# Designing a minibinder for a TubC N-terminal docking domain-containing protein

The target, from *Desulforamulus reducens*: MVKEMEITELLARARSIEINISPRDGQINISMPWDINSVPDPAKEILREIKKNRSQLMGYFALNSNPVDIKLLINALKLQGVRIAPDNNTGFKMFITKDAPGRCNGTAIKLINLLNYHRHMVIDYLAVQGEKQQPG

The starting binder: PYLEMHFPENEEDFERLLREYKEAVESIFSKEEVKSMFEFIKKIIEEFAKNKNFSLEKIYKLLEKLQ

In silico complex, binder last:
Amino acid sequence: MVKEMEITELLARARSIEINISPRDGQINISMPWDINSVPDPAKEILREIKKNRSQLMGYFALNSNPVDIKLLINALKLQGVRIAPDNNTGFKMFITKDAPGRCNGTAIKLINLLNYHRHMVIDYLAVQGEKQQPG
Amino acid sequence: PYLEMHFPENEEDFERLLREYKEAVESIFSKEEVKSMFEFIKKIIEEFAKNKNFSLEKIYKLLEKLQ
Repeated sequence: MVKEMEITELLARARSIEINISPRDGQINISMPWDINSVPDPAKEILREIKKNRSQLMGYFALNSNPVDIKLLINALKLQGVRIAPDNNTGFKMFITKDAPGRCNGTAIKLINLLNYHRHMVIDYLAVQGEKQQPG
Repeated sequence: PYLEMHFPENEEDFERLLREYKEAVESIFSKEEVKSMFEFIKKIIEEFAKNKNFSLEKIYKLLEKLQ
């Protein structure tokens, strides 16, 4: 099971000292009032926890976005060991690496279920990305 | 190394794909990895079957055979 209590507690601790964590452009964005060289020791601990839990934070935000954020969802799955790519026959396919079972597998399962529930949006998103990149 | 996976459209696709996934996992991953990969795949299939209202009895029997 994902340690959801730890993530919500981490977010609350961060907010209490003006560290704001939010999704932006499919990634985790961190805003804080200090320069990198002036970060207080309590904040250093929180930043360390954010880095340590990046995969869980991404999963949390992807599962709780309204409306659904397809870019964030795909990126969150990538951190769980699941890559998403277009497929001419089925719309999209998943590449599941050895890392996927060893991570917070409950979160990965929920993300995959959400991905499939919104499969038409996923297919549309991947089609737009293919036009931009045209990879070989 | 990775397992390529699609969402099946019906129960017959489940049986065929599960057999293909078993062969692929055993071919692609080390012995230490095979068991955890199967458990992860079983969870994906179980959740998908629930969402599609497929016969869970049939799905569990198929998963049992795949060990």

Every structure and binding outcome here is a computational prediction, and nothing has been measured.

## F40L + N51D

What happens when two positions in the binder's second helix change together? F40 lies against target I96, A100, P101, A108, I109 and I112, while N51 hydrogen-bonds to target N113.

Computed binding goes down, so the starting binder remains the parent sequence. L40 touches A100, P101 and C104 but none of the isoleucines, and D51 finds no lasting partner. Leucine is probably too small to span this hydrophobic patch, though the lost hydrogen bond may also matter.

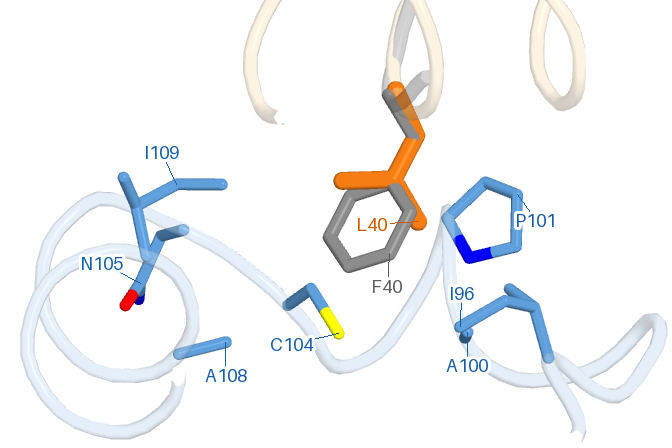
F40L near target I96, A100, P101, C104 and I109, with the old side chain gray, the new one orange and target residues blue. In every panel, a dashed line is a polar contact in that particular model; the text counts only contacts that most of the models share.

## P1R

What does arginine do at the binder's N-terminus, where P1 only grazes target T97 and K98?

The design ranks about the same and is not kept. R1 merely brushes I96, T97 and K98, which suggests that this position contributes little.

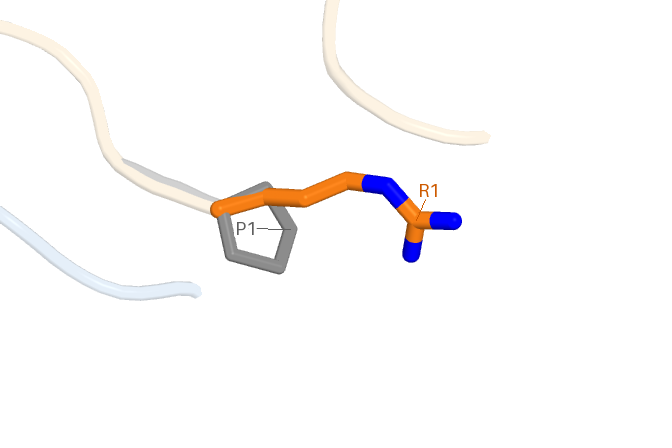
P1R, with no target residue near enough to be drawn.

## M5F + K43E

How does the binder respond to a ring in its strand and a reversed charge in its second helix? M5 makes a backbone hydrogen bond with target M94 and packs against M94 and I96. K43 rests on target I109.

This design comes out ahead in the prediction and becomes the parent sequence. F5 and E43 keep their predecessors' partners, while binder M37 gains target T97 and binder F48 loses target N116. Phenylalanine may fill the hydrophobic space beside M94 and I96 more fully, but the gain cannot be assigned to either replacement alone.

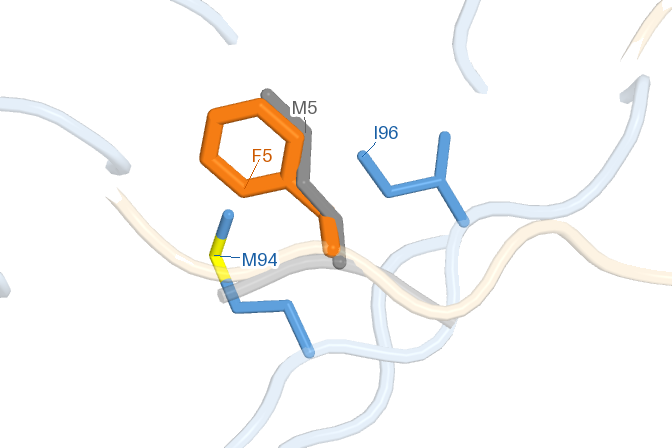
M5F beside target M94 and I96.

## S36F + M37L

What follows from changing neighbors in the second helix? Binder S36 touches target P101, and M37 lies along I96, T97, K98 and P101.

The design ranks far worse and is dropped. The prediction cannot place it confidently on the target, so its contacts are unknown. A ring at 36 may crowd the target's loop, or branched leucine may follow that loop less well than flexible methionine.

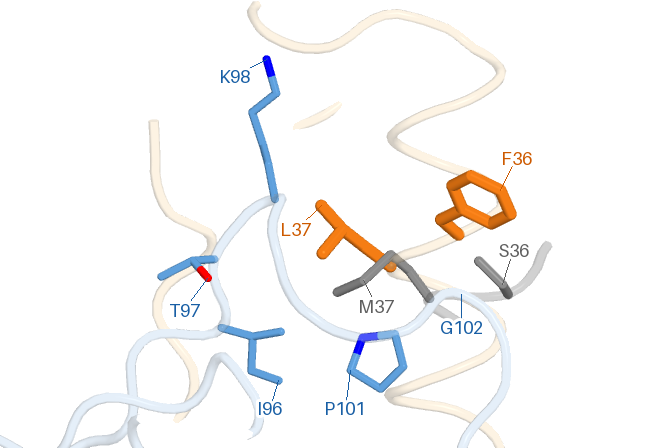
S36F + M37L near target I96, T97, K98, P101 and G102.

## M37F + E43L

How do phenylalanine at 37 and leucine at 43 compare with the residues they replace? Binder M37 contacts target I96, T97, K98 and P101, and E43 contacts I109.

Computed binding drops sharply, and the parent sequence stays. F37 holds on to I96 and P101 but loses T97 and K98, while L43 still touches I109. A rigid ring may fit this loop poorly, although a cost from removing the charge at 43 cannot be excluded.

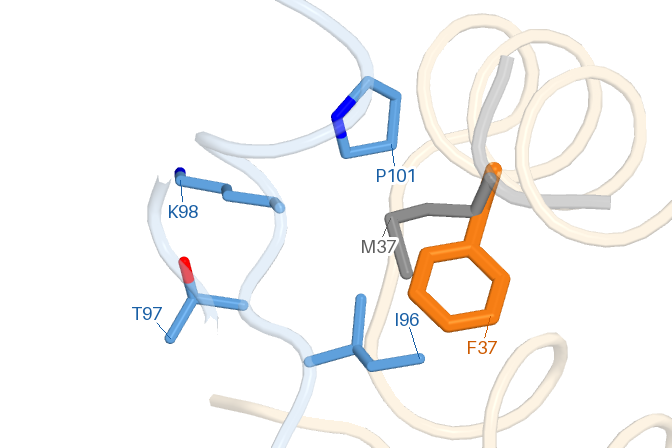
M37F beside target I96, T97, K98 and P101.

## E47N + F48Y

What is the effect of an amide and a hydroxyl toward the end of the second helix? Binder E47 packs against target I109, while F48 scarcely reaches N113 and N116.

The design ranks better, and both replacements enter the parent sequence. N47 hydrogen-bonds to N113, and Y48 settles against N116. Elsewhere, binder H6 gains a hydrogen bond to target D87, F7 trades I112 for F92, and I44 reaches M94, while M37 loses T97. Neutral polar groups plausibly suit this asparagine-rich part of the target helix, though neither replacement is tested alone.

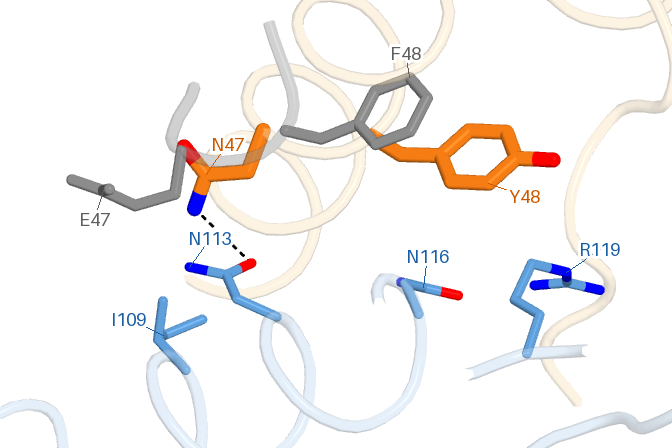
E47N + F48Y near target I109, N113, N116 and R119.

## F5H + Y48T

What happens when two aromatic residues give way to smaller, more polar ones? Binder F5 pairs its backbone with target M94 and packs against M94 and I96, and Y48 rests on N116.

The design falls far behind in the prediction, with no reliable binding arrangement, and is set aside. Histidine may be too polar for the hydrophobic site, and threonine may be too short to reach N116. Either could account for the loss.

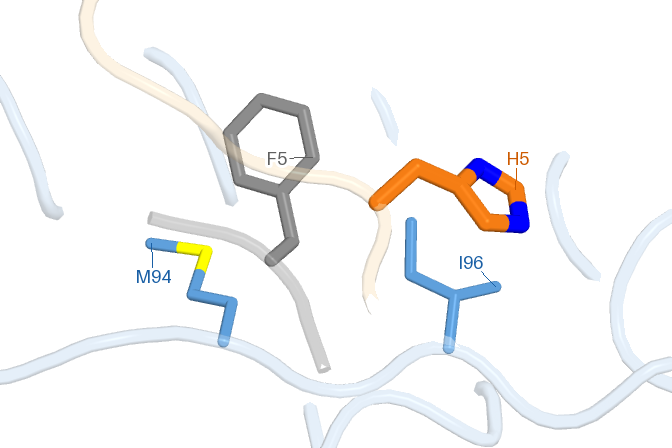
F5H beside target M94 and I96.

## E33W

What does tryptophan do at position 33 of the second helix, where the binder's glutamate lies against target K98?

Computed binding goes down steeply, so E33 stays. No dependable complex emerges. The replacement removes a negative charge beside a lysine and adds a bulky ring next to the target's loop, and either change could be responsible.

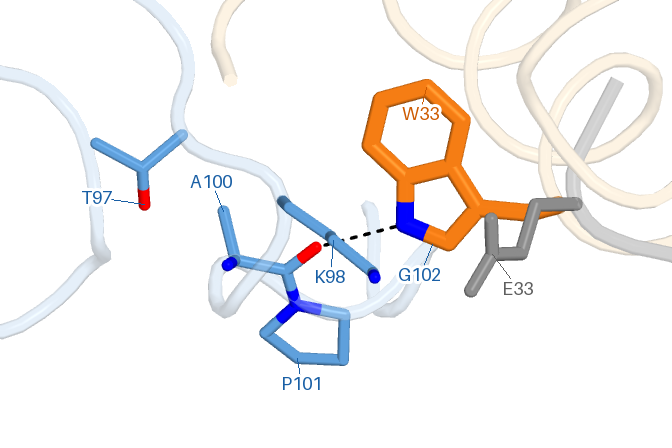
E33W near target T97, K98, A100, P101 and G102.

## F5L

How does leucine compare with phenylalanine in the binder's strand, where F5 hydrogen-bonds through its backbone to target M94 and packs against M94 and I96?

It ranks far worse, its position on the target is uncertain, and F5 is retained. Hydrophobicity alone is evidently not enough. Methionine and phenylalanine both give a modelled interface here, so the site may need a longer reach than leucine offers.

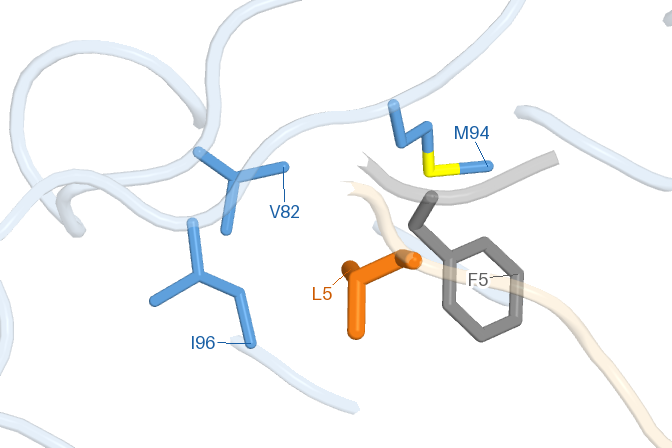
F5L near target V82, M94 and I96.

## F40S + Y48F

What comes of serine at 40 together with a return to phenylalanine at 48? Binder F40 sits among target V82, I96, A100, P101, A108, I109 and I112, and Y48 touches N116.

The prediction puts this design far behind, without a trustworthy placement, and neither replacement is kept. Earlier parent sequences tolerate F48, making F40S the likelier cause. Serine would leave the hydrophobic patch largely unfilled, in line with the contacts lost by L40.

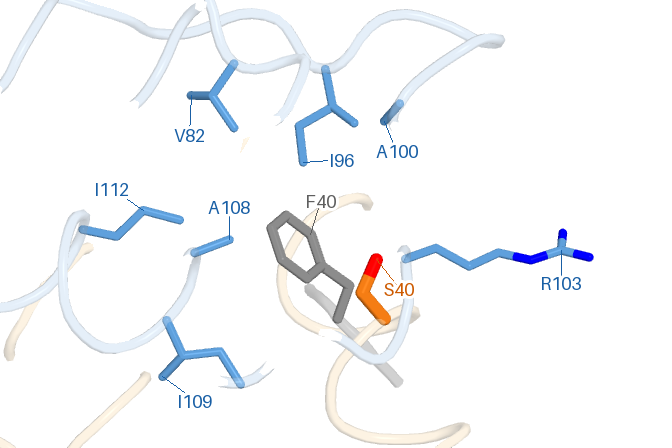
F40S near target V82, I96, A100, A108, I109 and I112.

## L3W + F7V

What if one hydrophobic side chain grows while another shrinks? Binder L3, in the strand, makes a backbone hydrogen bond with target I96. F7, in the following loop, contacts F92, M94 and N116.

Computed binding falls a long way, and the parent sequence is unchanged. The binder's location is no longer well defined. Tryptophan may disturb the strand pairing, or valine may be too short to bridge the target's strand and helix.

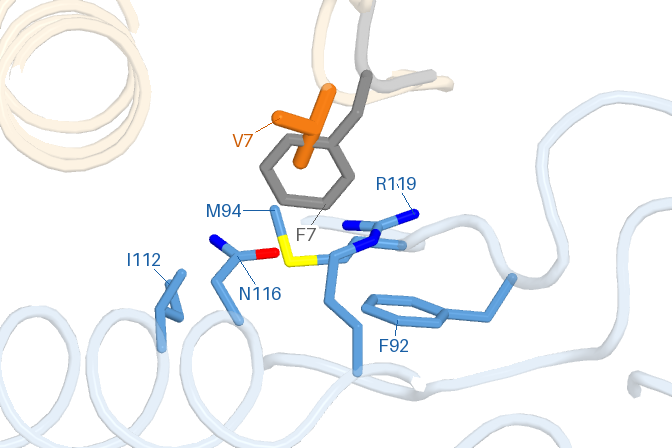
F7V, with the variant overlaid on the earlier design's pose, near target F92, M94, I112, N116 and R119.

## K65E

What does a charge reversal do in the binder's third helix, where K65 has no consistent contact with the target?

The design comes out ahead in the prediction and takes over as the parent sequence. E65 has no lasting target partner either. Binder F29 gains T97, M37 gains T97 and K98, and Y2 loses T97. These distant shifts do not explain how the replacement acts; an effect on overall charge or on the binder's own fold is possible.

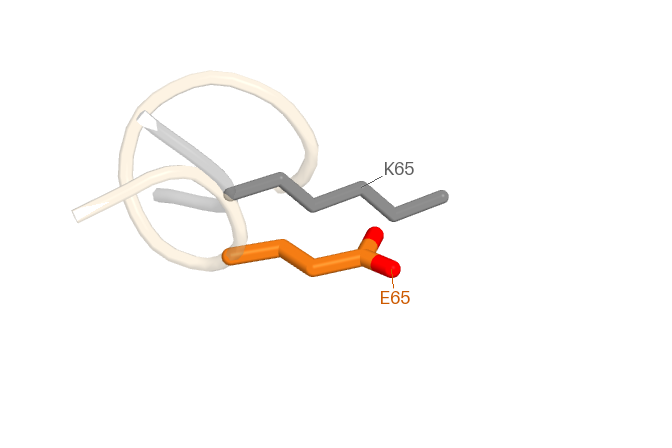
K65E, with no target residue close enough to be shown.

## Y2P

How does proline behave just before the binder's strand, where Y2 lies against target F95?

This design ranks far worse, so Y2 stays. P2 touches F95 and T97, and binder I44 gains I109. However, binder H6 loses its hydrogen bond to target D87, E9 leaves N89, and F29 leaves T97. Proline removes an aromatic ring and constrains the backbone, which may shift the strand and the loop after it.

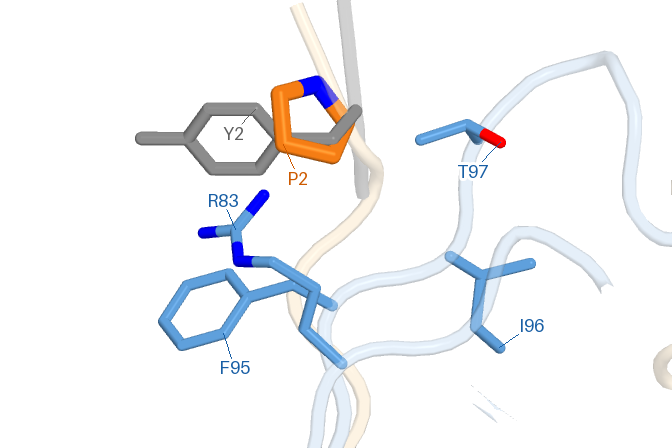
Y2P near target R83, F95, I96 and T97.

## S36E

What does glutamate do in the second helix, where binder S36 now only skims target P101?

Computed binding is essentially unchanged, and the replacement is not carried forward. E36 packs against P101 and binder Y2 regains T97, but F29 and M37 lose T97. The position seems to have room for a flexible polar side chain without rewarding it.

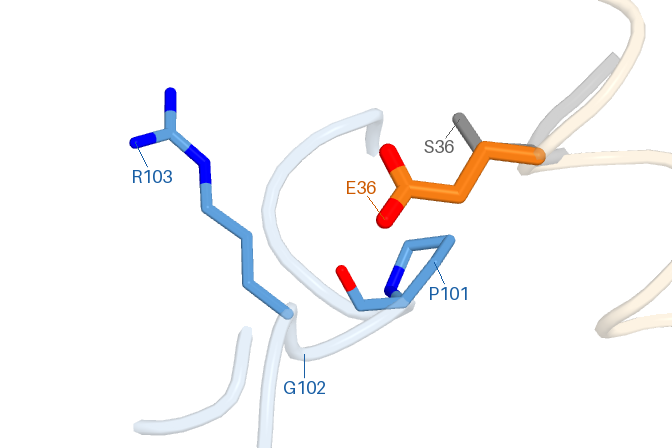
S36E near target P101, G102 and R103.

## N51M

What does methionine do at the end of the second helix, where binder N51 now hardly touches target Y117?

The design ranks level with the parent sequence, which stays. M51 rests against N116, but a contact at the rim of the interface apparently adds little.

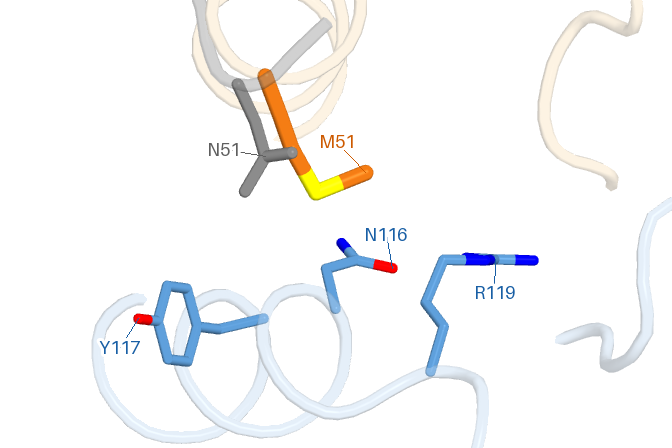
N51M near target N116, Y117 and R119.

## E33Y + M37F

What happens with aromatic rings on successive turns of the second helix? Binder E33 contacts target K98, and M37 contacts I96, T97, K98 and P101.

The design ends up far behind in the prediction, cannot be placed with confidence, and is discarded. This echoes E33W and M37F + E43L and suggests that rigid rings fit poorly against this loop, although the two effects cannot be separated here.

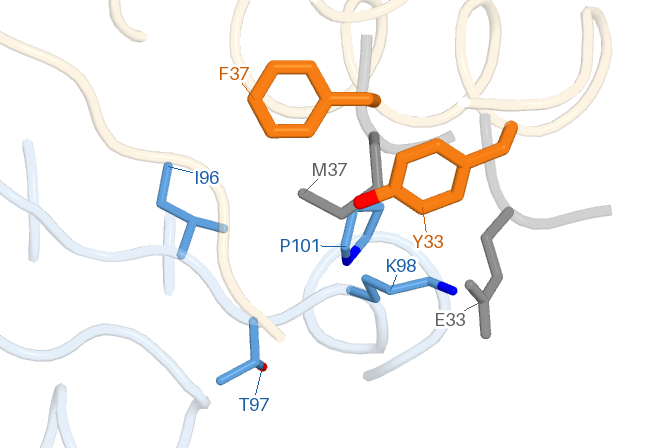
E33Y + M37F near target I96, T97, K98 and P101.

## The resulting sequence

The best design overall carries M5F + K43E + E47N + F48Y + K65E. It ranks far better than the starting binder, and its interface is predicted with confidence.

Its sequence: PYLEFHFPENEEDFERLLREYKEAVESIFSKEEVKSMFEFIKEIIENYAKNKNFSLEKIYKLLEELQ

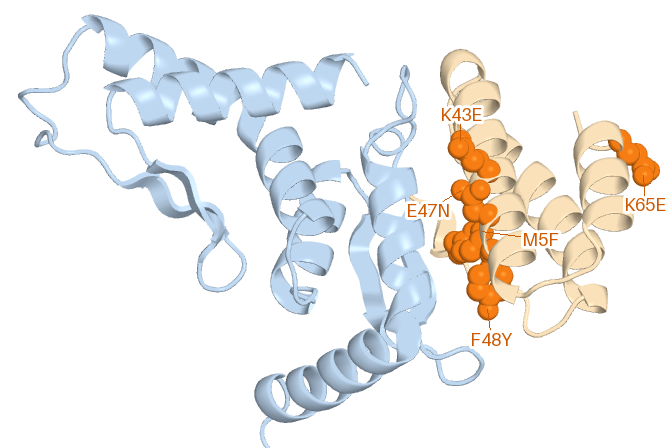
The whole final complex, with the target pale blue, the binder pale orange and side chains that differ from the start as orange spheres.

## What this target wants from a binder

The predictions favor a short binder strand paired with the target's, through backbone hydrogen bonds from L3 to I96 and from F5 to M94. Phenylalanine is preferred to leucine at 5. Around it, binder Y2 lies on target F95, E4 forms a salt bridge with K93, H6 hydrogen-bonds to D87, and F7 spans F92, M94 and N116.

On the second helix, the predictions favor a large hydrophobic ring at 40, covering target I96, A100, P101, A108, I109 and I112, with binder I44 alongside. Flexible E33 and M37 appear to suit the loop around target K98, while neutral polar N47 and Y48 suit target N113 and N116. Glutamate is favored at 65, away from the interface, and is part of an improving pair at 43. The replacements P1R, S36E and N51M make little computed difference.

The clearest things to avoid are proline at 2, leucine at 5 and tryptophan at 33, each of which lowers predicted binding sharply on its own. Paired replacements also argue, less directly, against histidine at 5, small side chains at 7, 40 and 48, leucine at 37, and aromatic rings at 3, 36 and 37.